Shaping a nanobody against an Azoarcus anti-anti-sigma factor

A tyrosine on a helix is the only aromatic residue in this site on the anti-anti-sigma factor from Azoarcus, where the helix runs alongside a strand. All structures and outcomes here are computed predictions, and none comes from an experiment.

Target sequence: MSHPADTDQPDAEDRLRVALTGDVDIYAAETLKAQLLDQLLRTRVLELDLAEVSLIDTAGMQILVLLKRTAEREGRELRLSQHSATAAEAIQFLGLGPFFGDPLPIQPQWT

Starting nanobody: DVQLVESGGGLVQPGGSLRLSCAASESSLGDSAMAWYRQGPGEQRELVAVIITKKFSIYADSVKGRFTISRDNAKNMVYLLMSNLRPEDTAVYYCNRPNDGPWGQGTQVTVSS

Predicted complex (target, then binder):
Amino acid sequence: MSHPADTDQPDAEDRLRVALTGDVDIYAAETLKAQLLDQLLRTRVLELDLAEVSLIDTAGMQILVLLKRTAEREGRELRLSQHSATAAEAIQFLGLGPFFGDPLPIQPQWT
Amino acid sequence: DVQLVESGGGLVQPGGSLRLSCAASESSLGDSAMAWYRQGPGEQRELVAVIITKKFSIYADSVKGRFTISRDNAKNMVYLLMSNLRPEDTAVYYCNRPNDGPWGQGTQVTVSS
């Protein structure tokens, strides 16, 4: 039983990059989820620039996890880049580096 | 019964600055995310910036570092401060809640020497 492989969606946008600025927290979570899911489904690759992220709490991290799982399910790609120190530390603290698969900034110099 | 009114557009030279304003005629903006969009000649409307909370915003890559979205909830206002403007920023700019319609008239920004 065969199924048509593709919809009629445009393929013009292979990569979309947006910058997140400020606190990715529970107060932002619902709107962030809606906005970023919409953008993820409009492109093959969605890149999130995290350079200006000042805080990520558990709710914010859950949104990023949801986006990554959705991208894999839909045959699309989520990339995280330019991590602020705070963003990188949150991902490392939760053990999510391998899950996201993106390079994190250079290891802390204290060691 | 207009909900959102955009203003502050105009003609500016490359490298110049403008501040766009969005006046809300009802209810506090504190609970609602607010966005600026733009539509250039012959182009589709694109997202420019979203302010989601007082401390969290999203920017299109093309305007990162040049544009700043902000809000003043006491005045029910949302702003877009545009600096280092380029000819490709020429567009009609619209303010709205994310993923909402209907659209207002917008405010024209023209960047030309």

Numbering is sequential along each chain, with no antibody scheme. Initially, binder K55, S57, Y59 and D61 form backbone hydrogen bonds with target D23, T21, A19 and R17, respectively, as paired strands do. Each trial is compared with the reference, the best design so far.

How does the starting design respond to T53I and S57G, both in CDR2? The variant is predicted to bind far worse, so the start remains the reference. Binder T53 rests on target Y27 and A28, and binder S57 pairs with target T21, but the variant cannot be placed reliably. Glycine may make the pairing strand too flexible, though isoleucine could also be responsible.

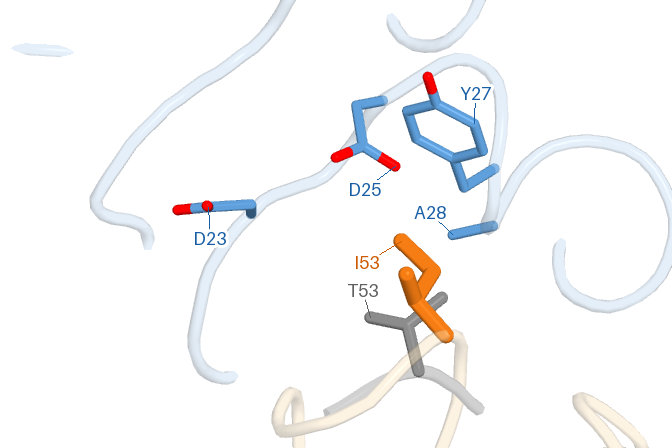
T53I laid onto the earlier design's pose, with the old side chain gray, the new one orange and target D23, D25, Y27 and A28 blue. Each close-up shows one of several predicted models, with close polar atoms joined by dashes; the text goes by what most predictions agree on, which may be fewer bonds.

What follows from I52L and Y59W in CDR2? The variant outperforms the start in silico and becomes the reference. Binder L52 keeps isoleucine's contact with target A28 but leaves T31, while binder W59 retains the backbone bond to target A19 and no longer touches T21. Binder T53 and K55 lose some packing, but framework Y37, R45 and L47 now reach target Q35, R42 and Q39, respectively. This broader hold on the helix may explain the gain.

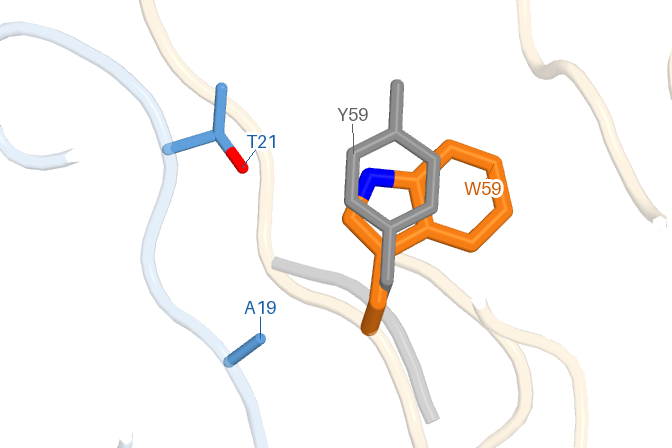
Y59W beside target A19 and T21.

What do F56Y and S57L do to CDR2? They make a much poorer predicted binder and are dropped. In the reference, binder F56 lies against target A28 and L32, and binder S57 bonds to the backbone of target T21. No dependable arrangement emerges for the variant. A hydroxyl could be costly in those nonpolar surroundings, but its effect cannot be separated from the leucine's.

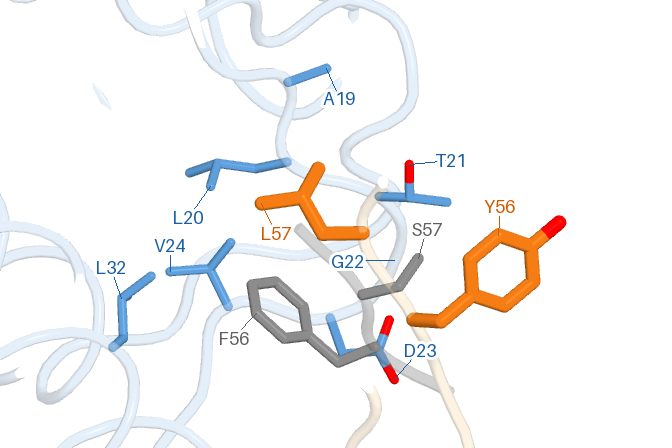
F56Y and S57L on the earlier design's pose, with target A19 through V24 and L32.

How do the CDR2 changes V50F and F56I fare? They are computed to be strongly unfavorable, so the reference stands. Binder V50 ordinarily touches target Q35 and binder F56 touches target A28 and L32, whereas the variant's placement is uncertain. A ring at 50 might crowd the helix, or isoleucine's branch near the backbone might fit poorly at 56.

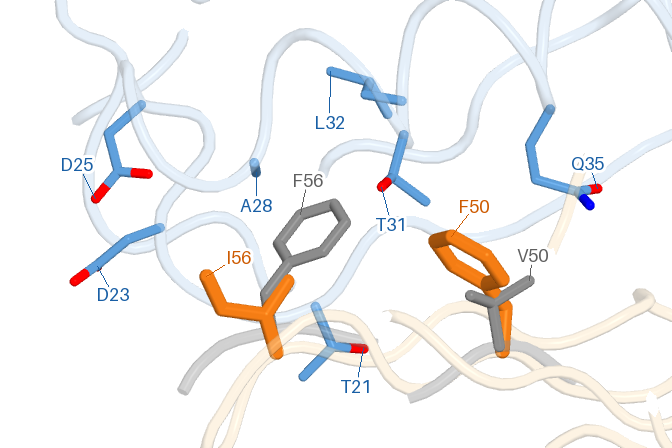
V50F and F56I on the earlier design's pose, near target A28, T31, L32 and Q35.

What happens with F56L and S57T in CDR2? The design is predicted to bind better, and both changes carry forward. Binder L56 keeps the contact with target L32 and trades A28 for G22 and D23, while binder T57 preserves the backbone bond to target T21. Binder L52 shifts from target A28 to L32, and binder T53 and K55 regain their packing against target A28 and D23. Leucine may suit the space between loop and helix, although threonine's preference for strands could also help.

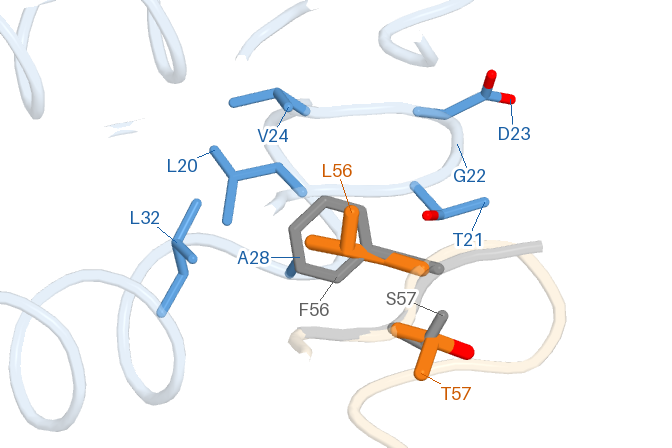
F56L and S57T with target L20 through V24, A28 and L32.

What is the effect of T53R in CDR2 with N99I in CDR3? The pair underperforms badly in silico and is discarded. Binder R53 finds no lasting partner where threonine met target Y27 and A28, and binder residue 99 moves from target D38 to E30. Although binder K54, L52 and L56 pick up contacts with target Y27 or A28, binder K55 loses both its backbone bond and its packing with target D23. That suggests one end of the strand pairing comes loose.

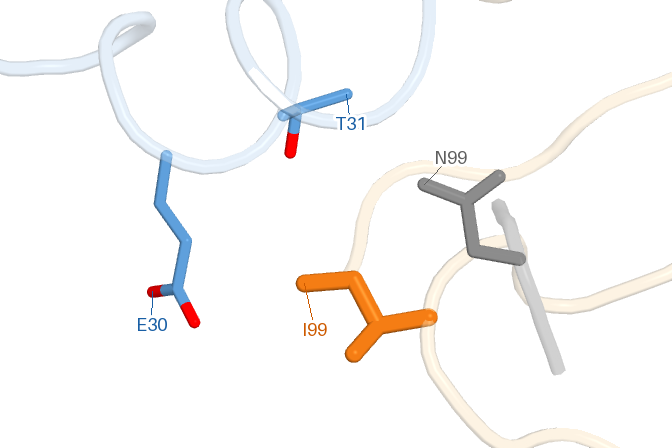
N99I near target E30 and T31, with the old binder laid onto the new pose.

How does A33V in CDR1 combine with K55I in CDR2? The result is a far poorer predicted binder, and neither change stays. Binder A33 only grazes target T31 in the reference, while binder K55 lies against target D23 and bonds to its backbone. Removing a positive charge beside that aspartate may hurt, but the variant's model is too uncertain to show a cause.

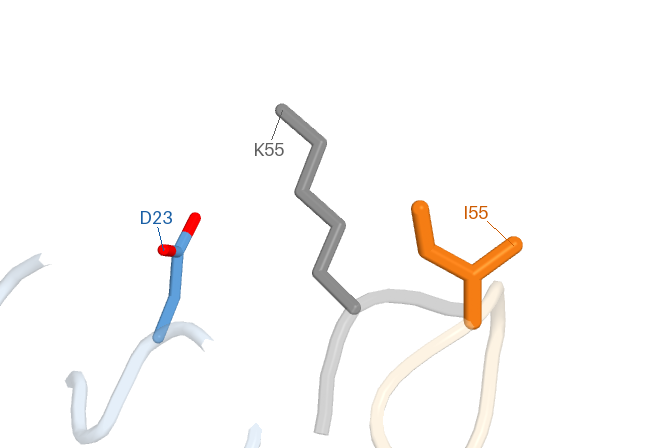
K55I on the earlier design's pose, beside target D23.

Where do W59Y in CDR2 and N99E in CDR3 leave the design? It is predicted to bind about equally well, and the reference is retained. Binder Y59 makes the same backbone bond to target A19 as tryptophan. Binder E99 gives up asparagine's contact with target D38, binder L47 leaves target Q39, and binder L56 gains target A28. Unless opposing effects cancel, either ring serves at 59 and the contact at 99 matters little.

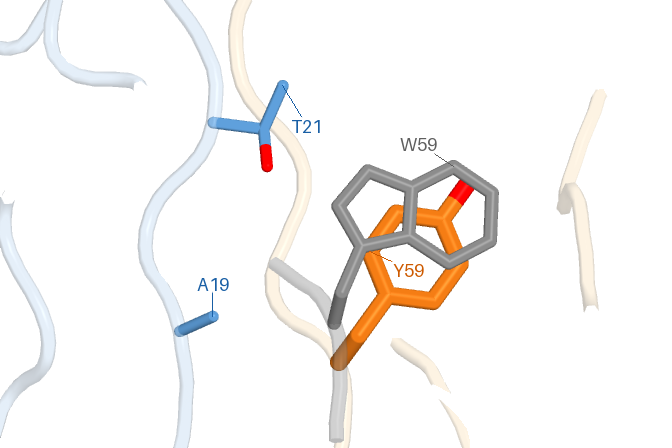
W59Y beside target A19 and T21.

What comes of L52V and T57Q in CDR2? This variant outperforms the reference by a wide margin in silico and replaces it. Binder V52 sits against target A28 and T31, where leucine touched T31 and L32, and binder Q57 keeps the backbone bond to target T21. The shorter valine may seat more comfortably on the helix. Still, so modest a shift does not explain the size of the gain, and glutamine may share the credit.

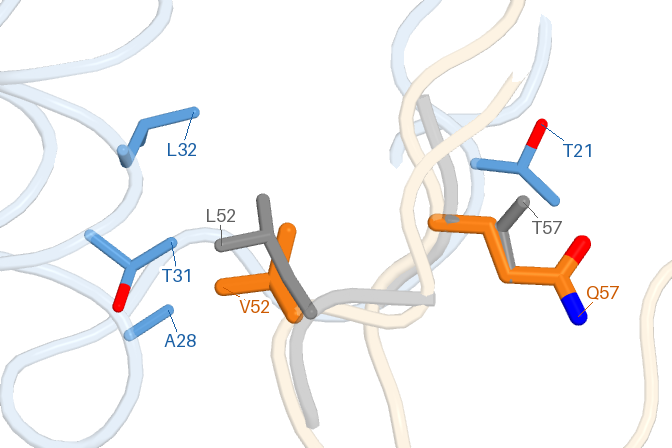
L52V and T57Q with target T21, A28, T31 and L32.

How does CDR2 take L56N with Q57L? The changes are computed to be highly unfavorable and are not kept. Binder L56 contacts target G22, D23, V24 and L32, whereas asparagine touches target A28 and hydrogen bonds to the backbone of target D23. Binder L57 still pairs with target T21. The new polar bond probably fails to repay the lost nonpolar packing, though losing glutamine may count too.

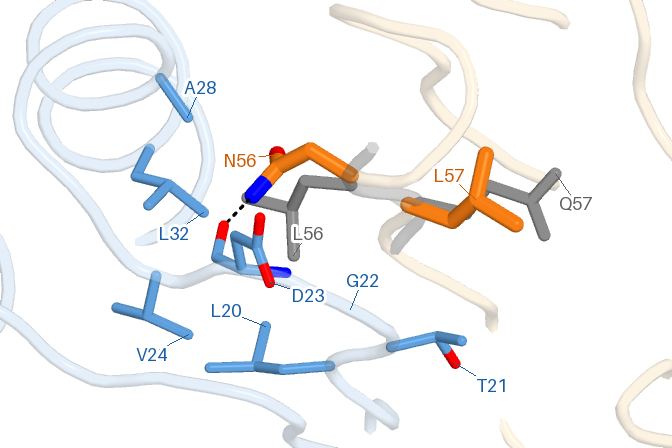
L56N and Q57L with target L20 through V24, A28 and L32.

What if CDR2 carries V52I and K55R? The design is predicted to bind worse, leaving the reference in place. Binder I52 adds target L32 to valine's contacts, and binder R55 adds a salt bridge to target D23 while keeping lysine's interactions. However, binder Y37 loses its hydrogen bond to target Q35. Extra bulk at 52 may shift the framework away from the helix, offsetting the local gains.

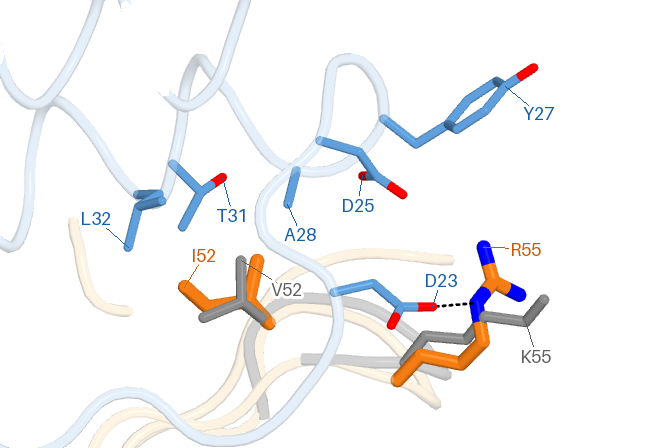
V52I and K55R with target D23, A28, T31 and L32.

And if V52I is paired with A33V in CDR1? That variant underperforms heavily in silico and is set aside. Binder V33 touches target T31 just as alanine does, and binder I52 again adds target L32. Binder K64 gains a salt bridge to target D49, but binder Y37 again loses target Q35, and binder L56 loses target D23 and V24. Two enlarged side chains meeting at target T31 plausibly crowd the interface.

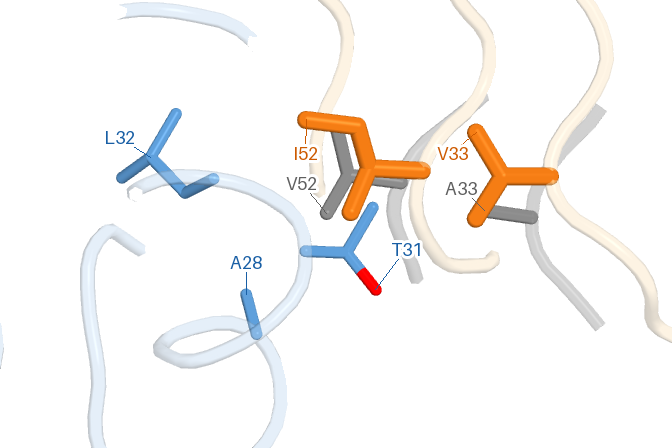
V52I and A33V with target A28, T31 and L32.

What results from L56Y in CDR2 and P98L in CDR3? They give a much poorer predicted binder, so the reference holds. Binder L56 sits between the target's loop and its L32, and binder P98 rests on target T31, but the variant yields no trustworthy complex. Tyrosine at 56 has now appeared in two losing pairs, which suggests a poor fit without isolating it.

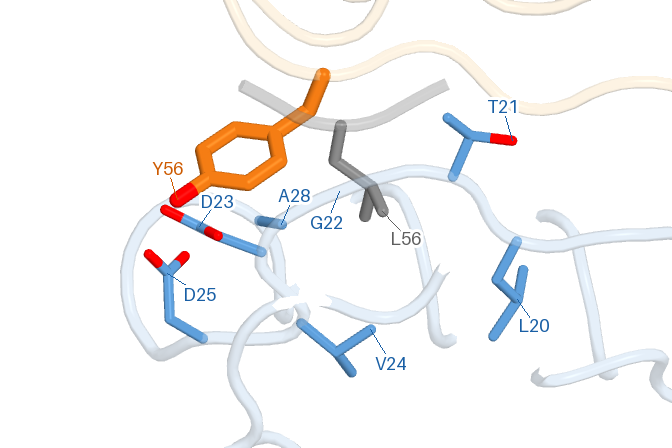
L56Y on the earlier design's pose, with target L20 through D25 and A28.

How do K55F and I58V in CDR2 compare with the reference? They are computed to be very unfavorable and are left behind. Binder I58 spans target V18 and L20 on the strand and L32 and Q35 on the helix, while binder K55 meets target D23. The variant's contacts cannot be read with confidence. Valine may underfill that groove, and phenylalanine offers the aspartate no complementary charge.

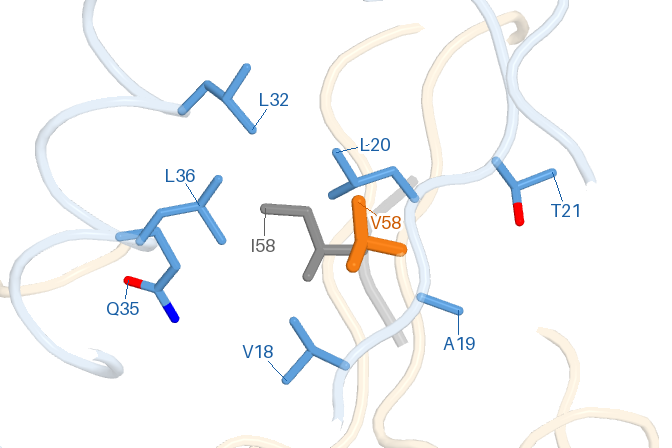
I58V on the earlier design's pose, with target V18, L20, L32, Q35 and L36.

What do L56I and W59L bring to CDR2? The variant underperforms sharply in silico, and the reference is unchanged. Binder I56 exchanges leucine's packing on target G22, D23, V24 and L32 for a backbone hydrogen bond to T21, while binder L59 still pairs with target A19. Binder K55 gains a salt bridge to target D23 but loses its backbone bond there. Elsewhere, binder T53 leaves target A28, binder I58 reaches target L36, and binder K64 switches its salt bridge from target E52 to D49. Isoleucine is as large as leucine, so shape may be what matters at 56, though losing the ring at 59 could also hurt.

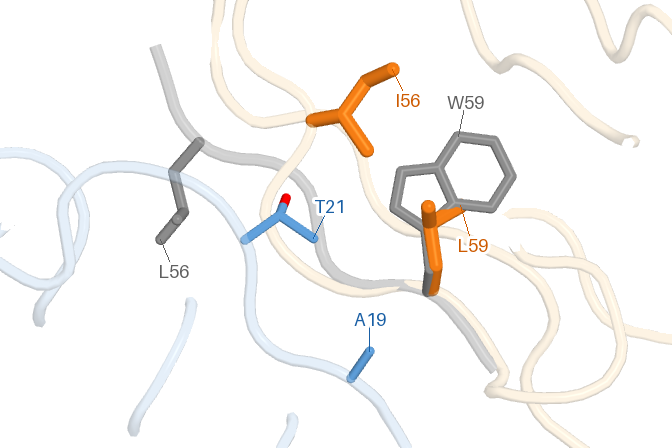
L56I and W59L beside target A19 and T21, with the old binder laid onto the new pose.

What about K55V and I58Y in CDR2? This design is predicted to bind far worse and is not adopted. With no reliable placement, it is unclear what survives of binder K55's contacts with target D23 and binder I58's with the groove. Tyrosine may be too large at 58 where valine is possibly too small, but both trials also remove binder K55, which could account for either result.

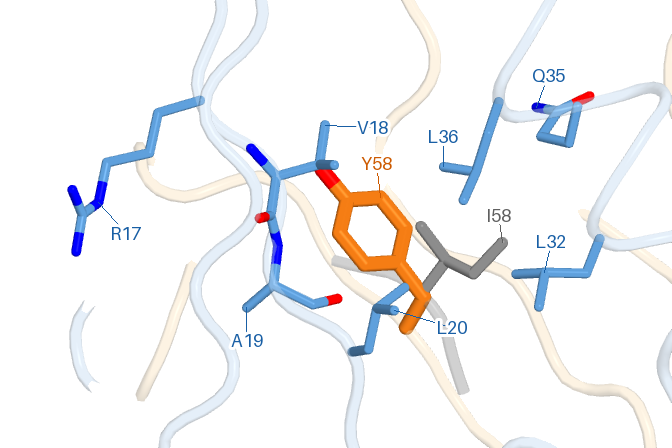
I58Y on the earlier design's pose, with target V18, L20, L32, Q35 and L36.

How do Q57P in CDR2 and N99Q in CDR3 turn out? They are computed to be strongly unfavorable, and neither is kept. In the reference, binder Q57 pairs with target T21, and binder N99 touches target A34 and bonds to its backbone. The variant settles into no convincing position. Proline lacks a backbone amide hydrogen and would probably disrupt the strand pairing, although the longer side chain at 99 may contribute.

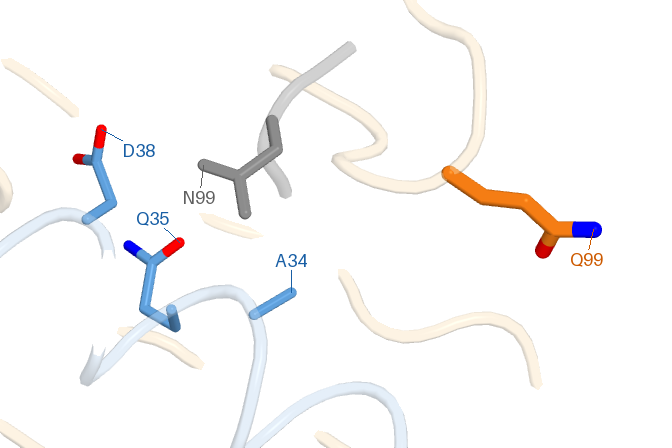
N99Q on the earlier design's pose, near target A34, Q35 and D38.

What is the outcome of L56H with W59Y in CDR2? The variant is a far poorer predicted binder, so the reference stays. The model is too doubtful to say what becomes of binder L56's packing between loop and helix, or of binder W59's bond to target A19. Since W59Y also appears in a neutral pair, the polar histidine ring in a largely nonpolar pocket is the likelier cause.

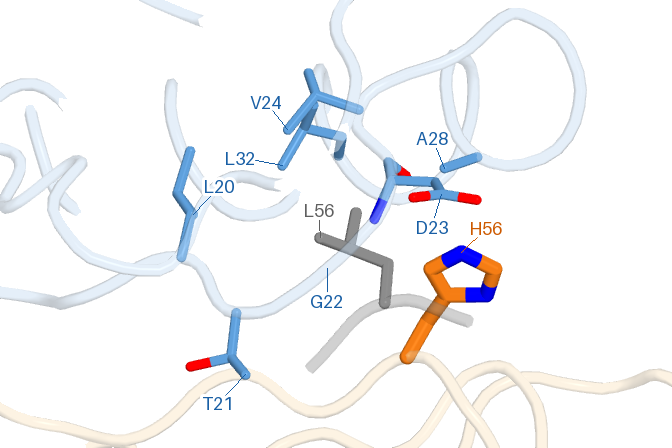
L56H on the earlier design's pose, with target L20 through V24, A28 and L32.

The best design overall comes from the L52V and T57Q trial. It differs from the start by I52V, F56L, S57Q and Y59W, has a confidently modelled interface, and is predicted to bind far better.

Final nanobody: DVQLVESGGGLVQPGGSLRLSCAASESSLGDSAMAWYRQGPGEQRELVAVIVTKKLQIWADSVKGRFTISRDNAKNMVYLLMSNLRPEDTAVYYCNRPNDGPWGQGTQVTVSS

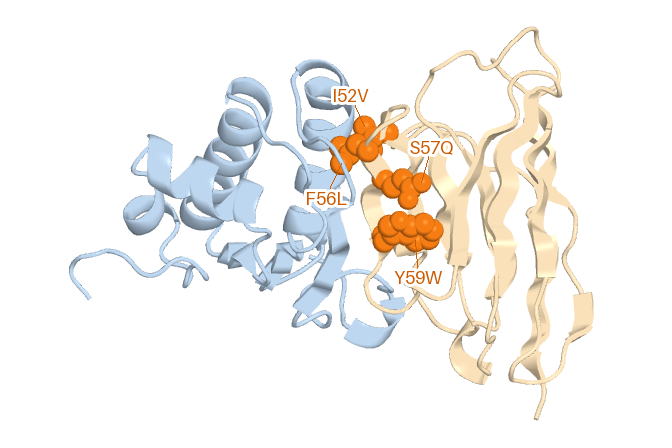
The whole final complex, with the target pale blue, the binder pale orange and the side chains that differ from the start as orange spheres.

Against this target, the predictions favor a binder whose backbone at 55, 57, 59 and 61 pairs with target D23, T21, A19 and R17. Along that strand they favor lysine at 55, a polar residue such as glutamine at 57, and tryptophan or tyrosine at 59. Between those positions, leucine at 56 fits between the target's loop and its L32, and isoleucine at 58 fills the groove between strand and helix. On the helix they favor compact side chains, namely binder A33, V50, V52 and T53, supported by binder Y37's hydrogen bond to target Q35.

The predictions disfavor designs with glycine, proline or leucine at 57, nonpolar replacements at 55, polar side chains or isoleucine at 56, a change of size at 58, or added bulk against the helix. Because the changes come in pairs, each of these preferences is an inference. More broadly, a new salt bridge or hydrogen bond does not appear to compensate for disturbed packing or strand pairing.